The target is a head GIN domain-containing protein from Robertkochia, possibly a single domain of it: MKNFMLAGIALLSLNLGHAQWWGGEKVKGNGEMTSKTVSTEPYDKVSVAGSFQVFLTEGSEGMISIDAESNLIPHIEVEAKNGKLKIGTEDGYDLRPSSGKKITIRVPVEELSEVSLAGSGDLVSETVLKGDHVEFNLAGSGDMSIKTDAKKVAANLAGSGDINLEGAAEWLDCNIAGSGDIDAYNLKAMDVEANIAGSGDVMVTCNGQLNANIVGSGDVIYQGEPSKEKSSSLGSGDIKKRTR

The starting binder is a nanobody: QVQLVETGGGLVQTGGSLRLSCKASGRTSSIKSMGWFRQAPGKERDFVAKILVSHGITTYADSVKGRFTISRDNASNMVYLLMNNLKPEDTAVYYCAASRKLFTGPFREELYAYWGQGTQVTVSS

The site is mostly β-strand, with a hydrophobic patch at target F55 and V124 and an acidic stretch comprising D122, D143, D162, E166, D181 and D183. Numbering is sequential along each chain and follows no antibody scheme. All structures and outcomes here are computed predictions, not laboratory measurements. Each step mutates the template, the best design so far.

Step 1 changes P to S at position 106 in CDR3, where proline rests against target N186. The mutation is a predicted loss for binding. The variant cannot be placed reliably, so contacts do not explain the loss.

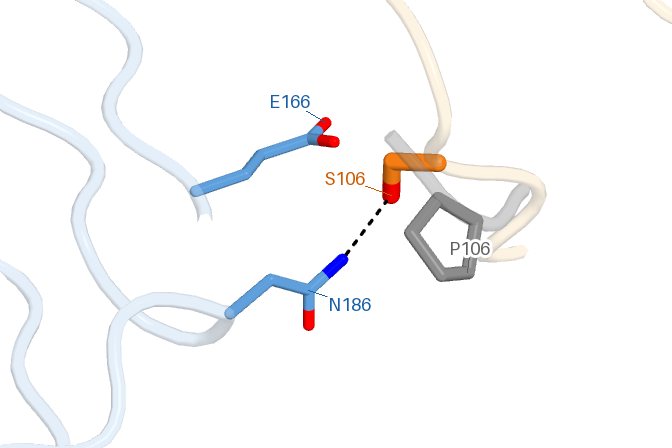
P to S at position 106 near target E166 and N186, with the old side chain gray, the new one orange and target residues blue. Only one of the repeated predictions is pictured each time, with dashes for its possible hydrogen bonds; the discussion ignores those that don't recur across predictions.

Step 2 changes S to F at position 54 in CDR2, where serine touches and hydrogen-bonds to target Q53. Predicted binding trails that of the template. The variant's position is uncertain, but a phenyl ring may be too bulky here.

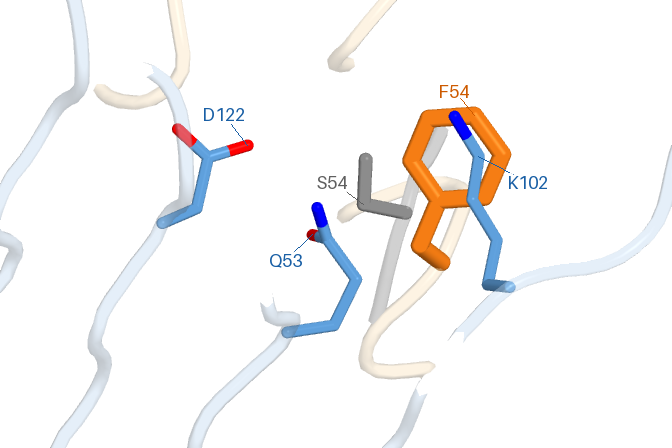
S to F at position 54, with target Q53, K102 and D122.

Step 3 changes F to L at position 103 in CDR3, whose ring lies against target N164. The prediction places the variant below the template. No dependable complex emerges; branched, nonpolar leucine may suit this polar neighbor poorly.

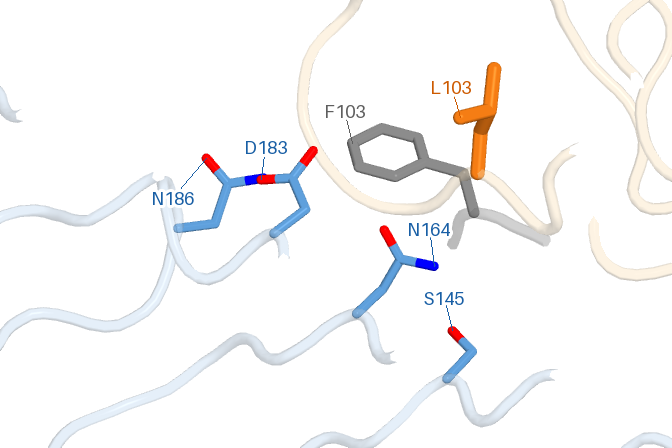
F to L at position 103, with target S145 and N164.

Step 4 changes L to D at position 102 in CDR3, where leucine sits among target D122, V124, D143 and S145. This is a computed loss for binding. The geometry is unresolved, but the two target aspartates would probably repel another carboxylate.

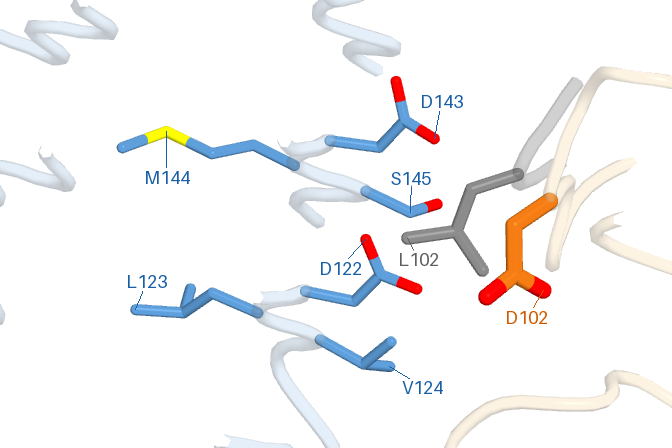
L to D at position 102, overlaid on the template's pose beside target D122, V124 and D143.

Step 5 combines K to Y at position 32 in CDR1 with G to R at position 105 and E to W at position 110 in CDR3. Binder K32 forms salt bridges with target D122 and D143, G105 grazes target N164, E166 and N186, and E110 pairs with target R242. Modelled binding falls short of the template's. No reliable placement results; removing the salt bridges is a plausible cause, though no mutation is isolated.

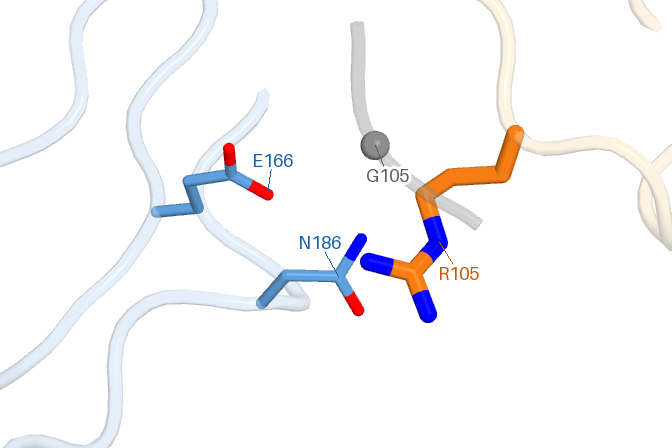
G to R at position 105, overlaid on the template's pose beside target E166 and N186.

Step 6 changes T to R at position 104 in CDR3, where threonine hydrogen-bonds to target S145 through both backbone and side chain. The prediction ranks the variant above the starting design, and it becomes the template. Arginine keeps a hydrogen bond to target S145, adds one to the S125 backbone and lies against V124 and K147, while binder S54 gains contact with target K102. The longer reach apparently outweighs the like charge of K147.

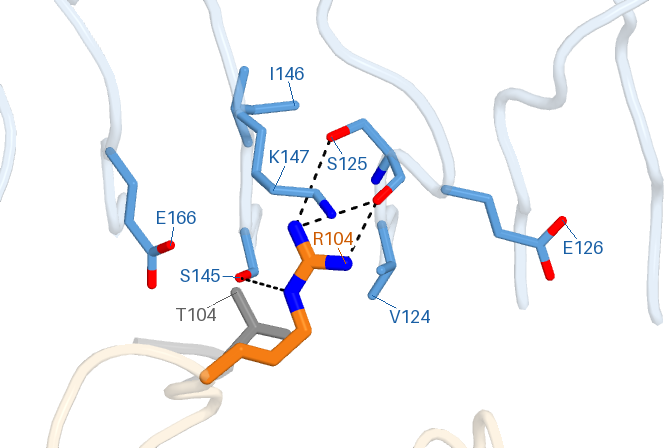
T to R at position 104, with target V124, S125, S145 and K147.

Step 7 combines L to N at position 102, R to K at position 104 and R to K at position 108. The first two make the contacts described above, while binder R108, also in CDR3, pairs with target D183 and leans on Y185, near the like-charged R242. The set is a large predicted loss for binding. Without a trustworthy complex, the loss cannot be divided among the mutations.

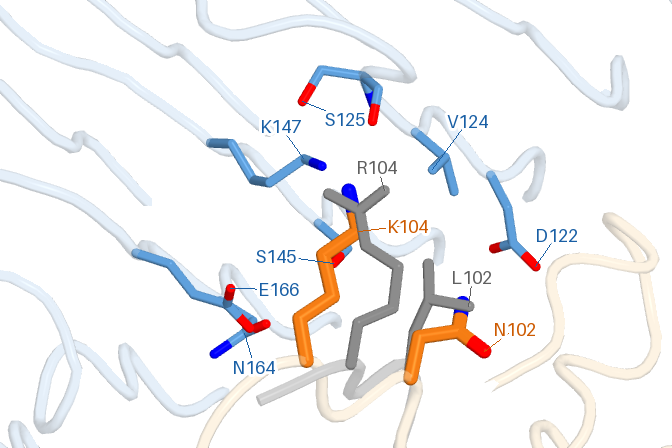
L to N at position 102 and R to K at position 104, overlaid on the template's pose beside target D122, V124, S125 and S145.

Step 8 changes H to V at position 55 in CDR2, where histidine hydrogen-bonds to the backbone of target V54 and touches target F55, D122 and V124. Predicted binding resembles that of the template, which is retained. Valine contacts only target F55 and V124, and binder S54 trades its packing against target Q53 and K102 for a hydrogen bond to D122. The histidine's hydrogen bond thus seems replaceable.

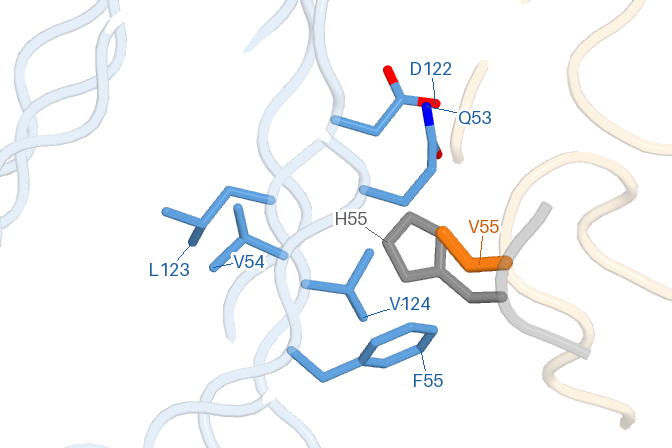
H to V at position 55, with target V54, F55, D122 and V124.

Step 9 changes R to K at position 104 alone, where arginine reaches target V124, S125, S145 and K147. The computation puts the variant far below the template. Its contacts are uncertain, but positive charge appears insufficient without the flat guanidinium group and its several hydrogen-bond donors. This mutation could by itself account for step 7.

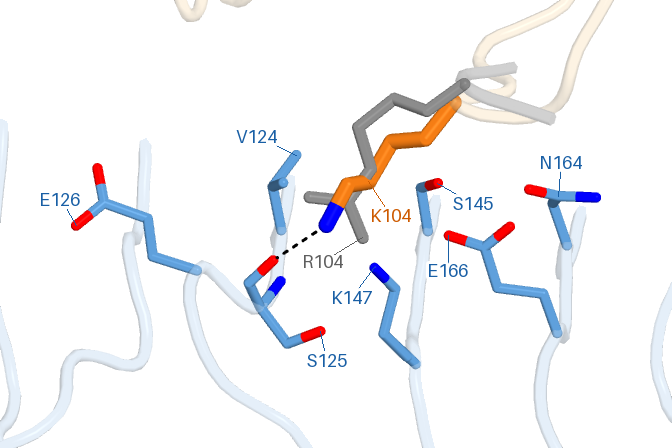
R to K at position 104, with target S125, S145 and K147.

Step 10 changes H to F at position 55, replacing the histidine that bonds to the target V54 backbone beside the hydrophobic patch. The mutation is a large predicted gain for binding and is carried forward. Phenylalanine covers target Q53, F55, D122, L123 and V124, although binder S54 loses contact with target K102. A broad nonpolar ring probably buries this patch more fully than histidine or valine.

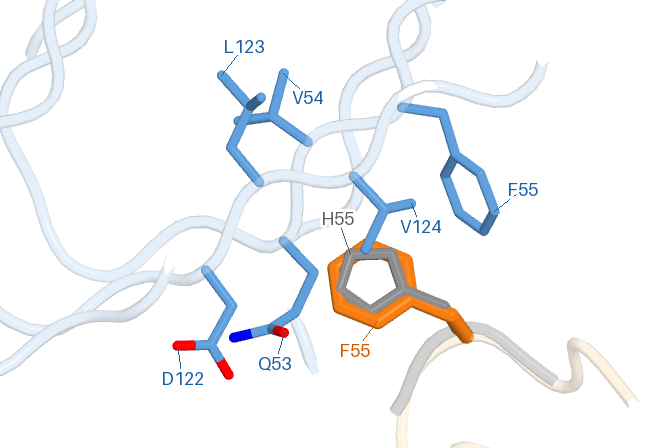
H to F at position 55, with target Q53, F55, L123 and V124.

Step 11 changes F to Q at position 103, whose ring now only brushes target S145 and N164. Modelled binding is about equal to that of the template, which stays unchanged. Glutamine rests against target N164, suggesting that an amide can stand in for the ring.

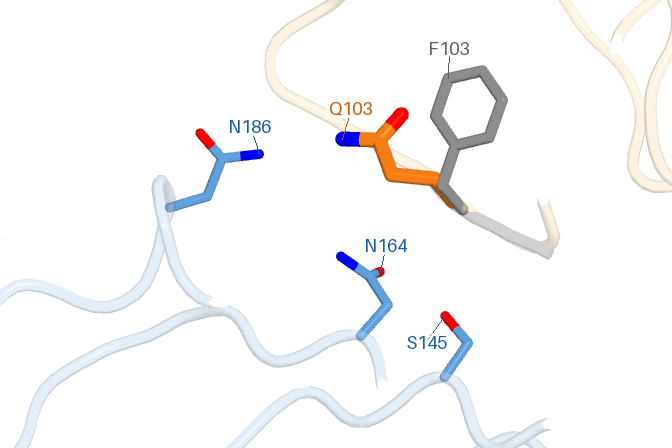
F to Q at position 103, with target S145, N164 and N186.

Step 12 changes R to Y at position 108, where arginine forms a salt bridge with target D183 and contacts Y185. The prediction places the variant below the template. Tyrosine still touches target Y185 and hydrogen-bonds to N186, but the salt bridge disappears, as does the contact of binder P106 with N186. The neutral hydrogen bond seems an inadequate replacement.

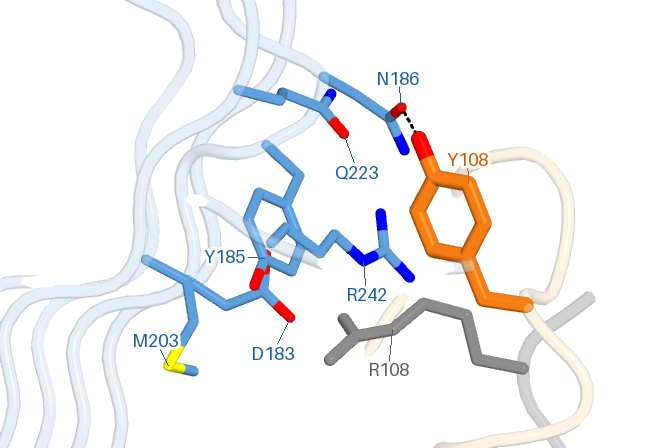
R to Y at position 108, with target D183, Y185 and N186.

Step 13 changes F to T at position 55, where the ring spans target Q53, F55, D122, L123 and V124. The result is a large computed loss for binding. No convincing arrangement is found; threonine is probably too small and polar to cover the patch.

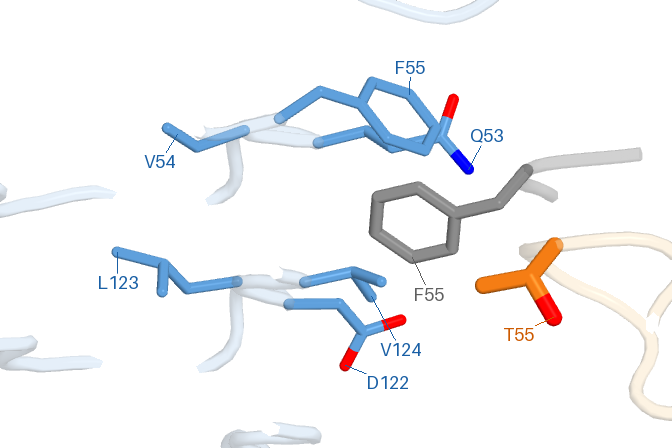
F to T at position 55, with target F55, L123 and V124.

Step 14 combines F to Q at position 103, G to S at position 105 and P to G at position 106. Binder F103 skims target S145 and N164, G105 skims target E166 and N186, and P106 rests on target N186. Predicted binding surpasses that of the template, and all three mutations are kept. Q103 hydrogen-bonds to target N164 and S105 to target E166 and N186, while G106 makes no lasting contact and binder S54 regains target K102. Glycine may let the loop settle into these bonds, but the gain belongs to the set, since Q103 alone makes little difference.

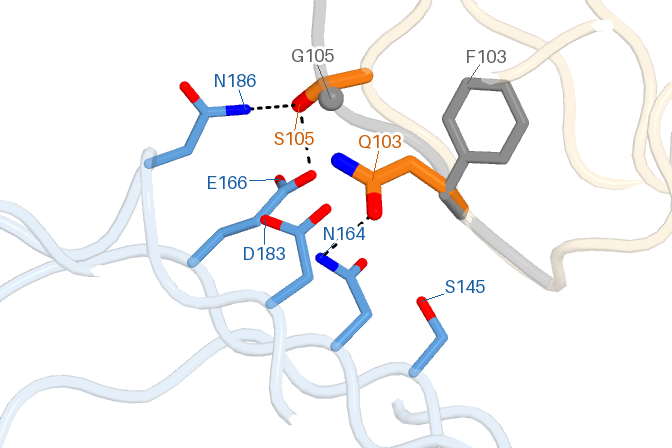
F to Q at position 103 and G to S at position 105, with target N164, E166 and N186.

Step 15 changes L to Y at position 102, where leucine contacts target D122, V124, D143 and S145. The computation ranks the variant far below the template. Tyrosine hydrogen-bonds to target D122 but leaves V124, and binder S54, F55 and I57 lose contact with target K102, L123 and V124, respectively. The larger ring probably pushes CDR2 out of position.

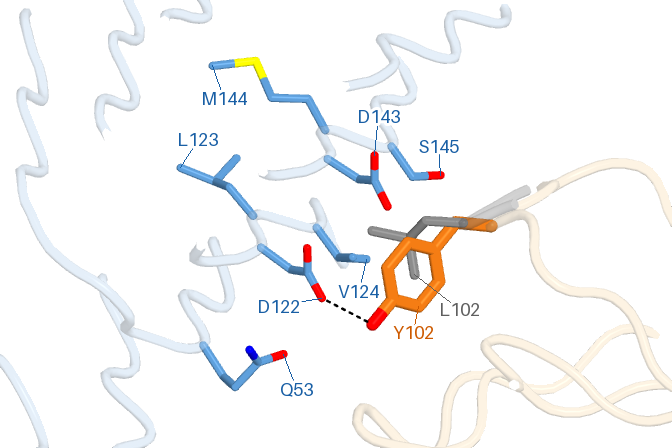
L to Y at position 102, with target D122, V124, D143 and S145.

Step 16 changes R to M at position 108, removing the arginine that engages target D183 and Y185. This is a large predicted loss for binding. Methionine only grazes target R242 and R244. Binder Q103 gains a hydrogen bond to target D183, which apparently cannot replace both the salt bridge and the Y185 contact.

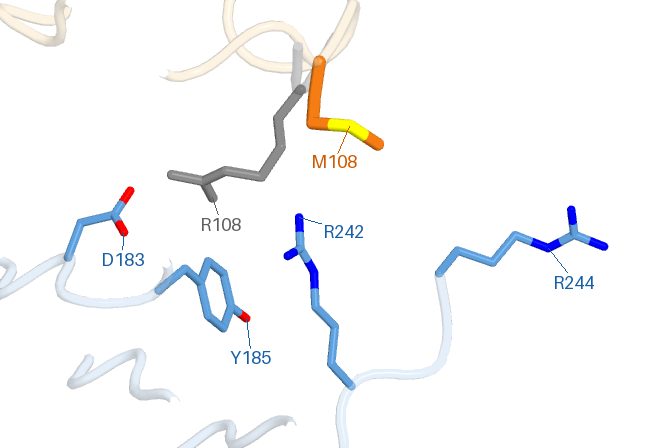
R to M at position 108, with target D183, Y185, R242 and R244.

The best design comes from step 14 and carries F55, Q103, R104, S105 and G106. Its modelled interface is confident, and its predicted binding far exceeds that of the start.

Its sequence is: QVQLVETGGGLVQTGGSLRLSCKASGRTSSIKSMGWFRQAPGKERDFVAKILVSFGITTYADSVKGRFTISRDNASNMVYLLMNNLKPEDTAVYYCAASRKLQRSGFREELYAYWGQGTQVTVSS

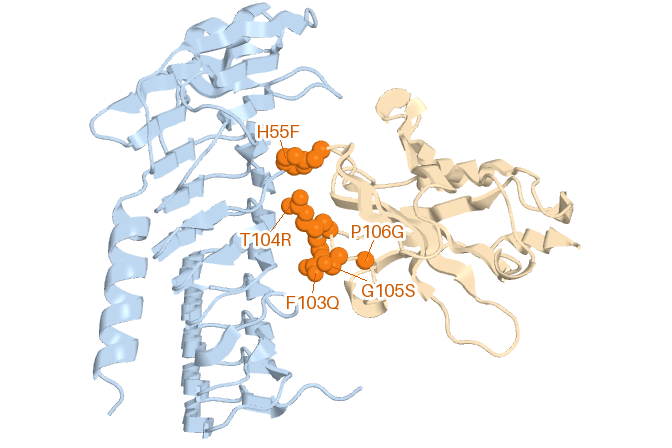
The final complex, with the target pale blue, the binder pale orange and side chains that differ from the start as orange spheres.

Against this target, the predictions favor a nonpolar aromatic ring at binder position 55 over target F55, L123 and V124, with leucine at position 102 alongside. They favor arginine at position 104, reaching target S125 and S145, and at position 108, engaging target D183 and Y185. Binder Q103, S105 and G106 are favored as a group opposite target N164, E166 and N186. Salt bridges also persist from binder K32 to target D122 and D143, K101 to target D162 and D181, and E110 to target R242, though none is tested alone.

The predictions disfavor phenylalanine at binder position 54, threonine at 55, an acidic or bulky aromatic residue at 102, lysine at 104 and uncharged replacements at 108. Leucine at 103 and serine at 106 are also disfavored as single mutations of the starting design.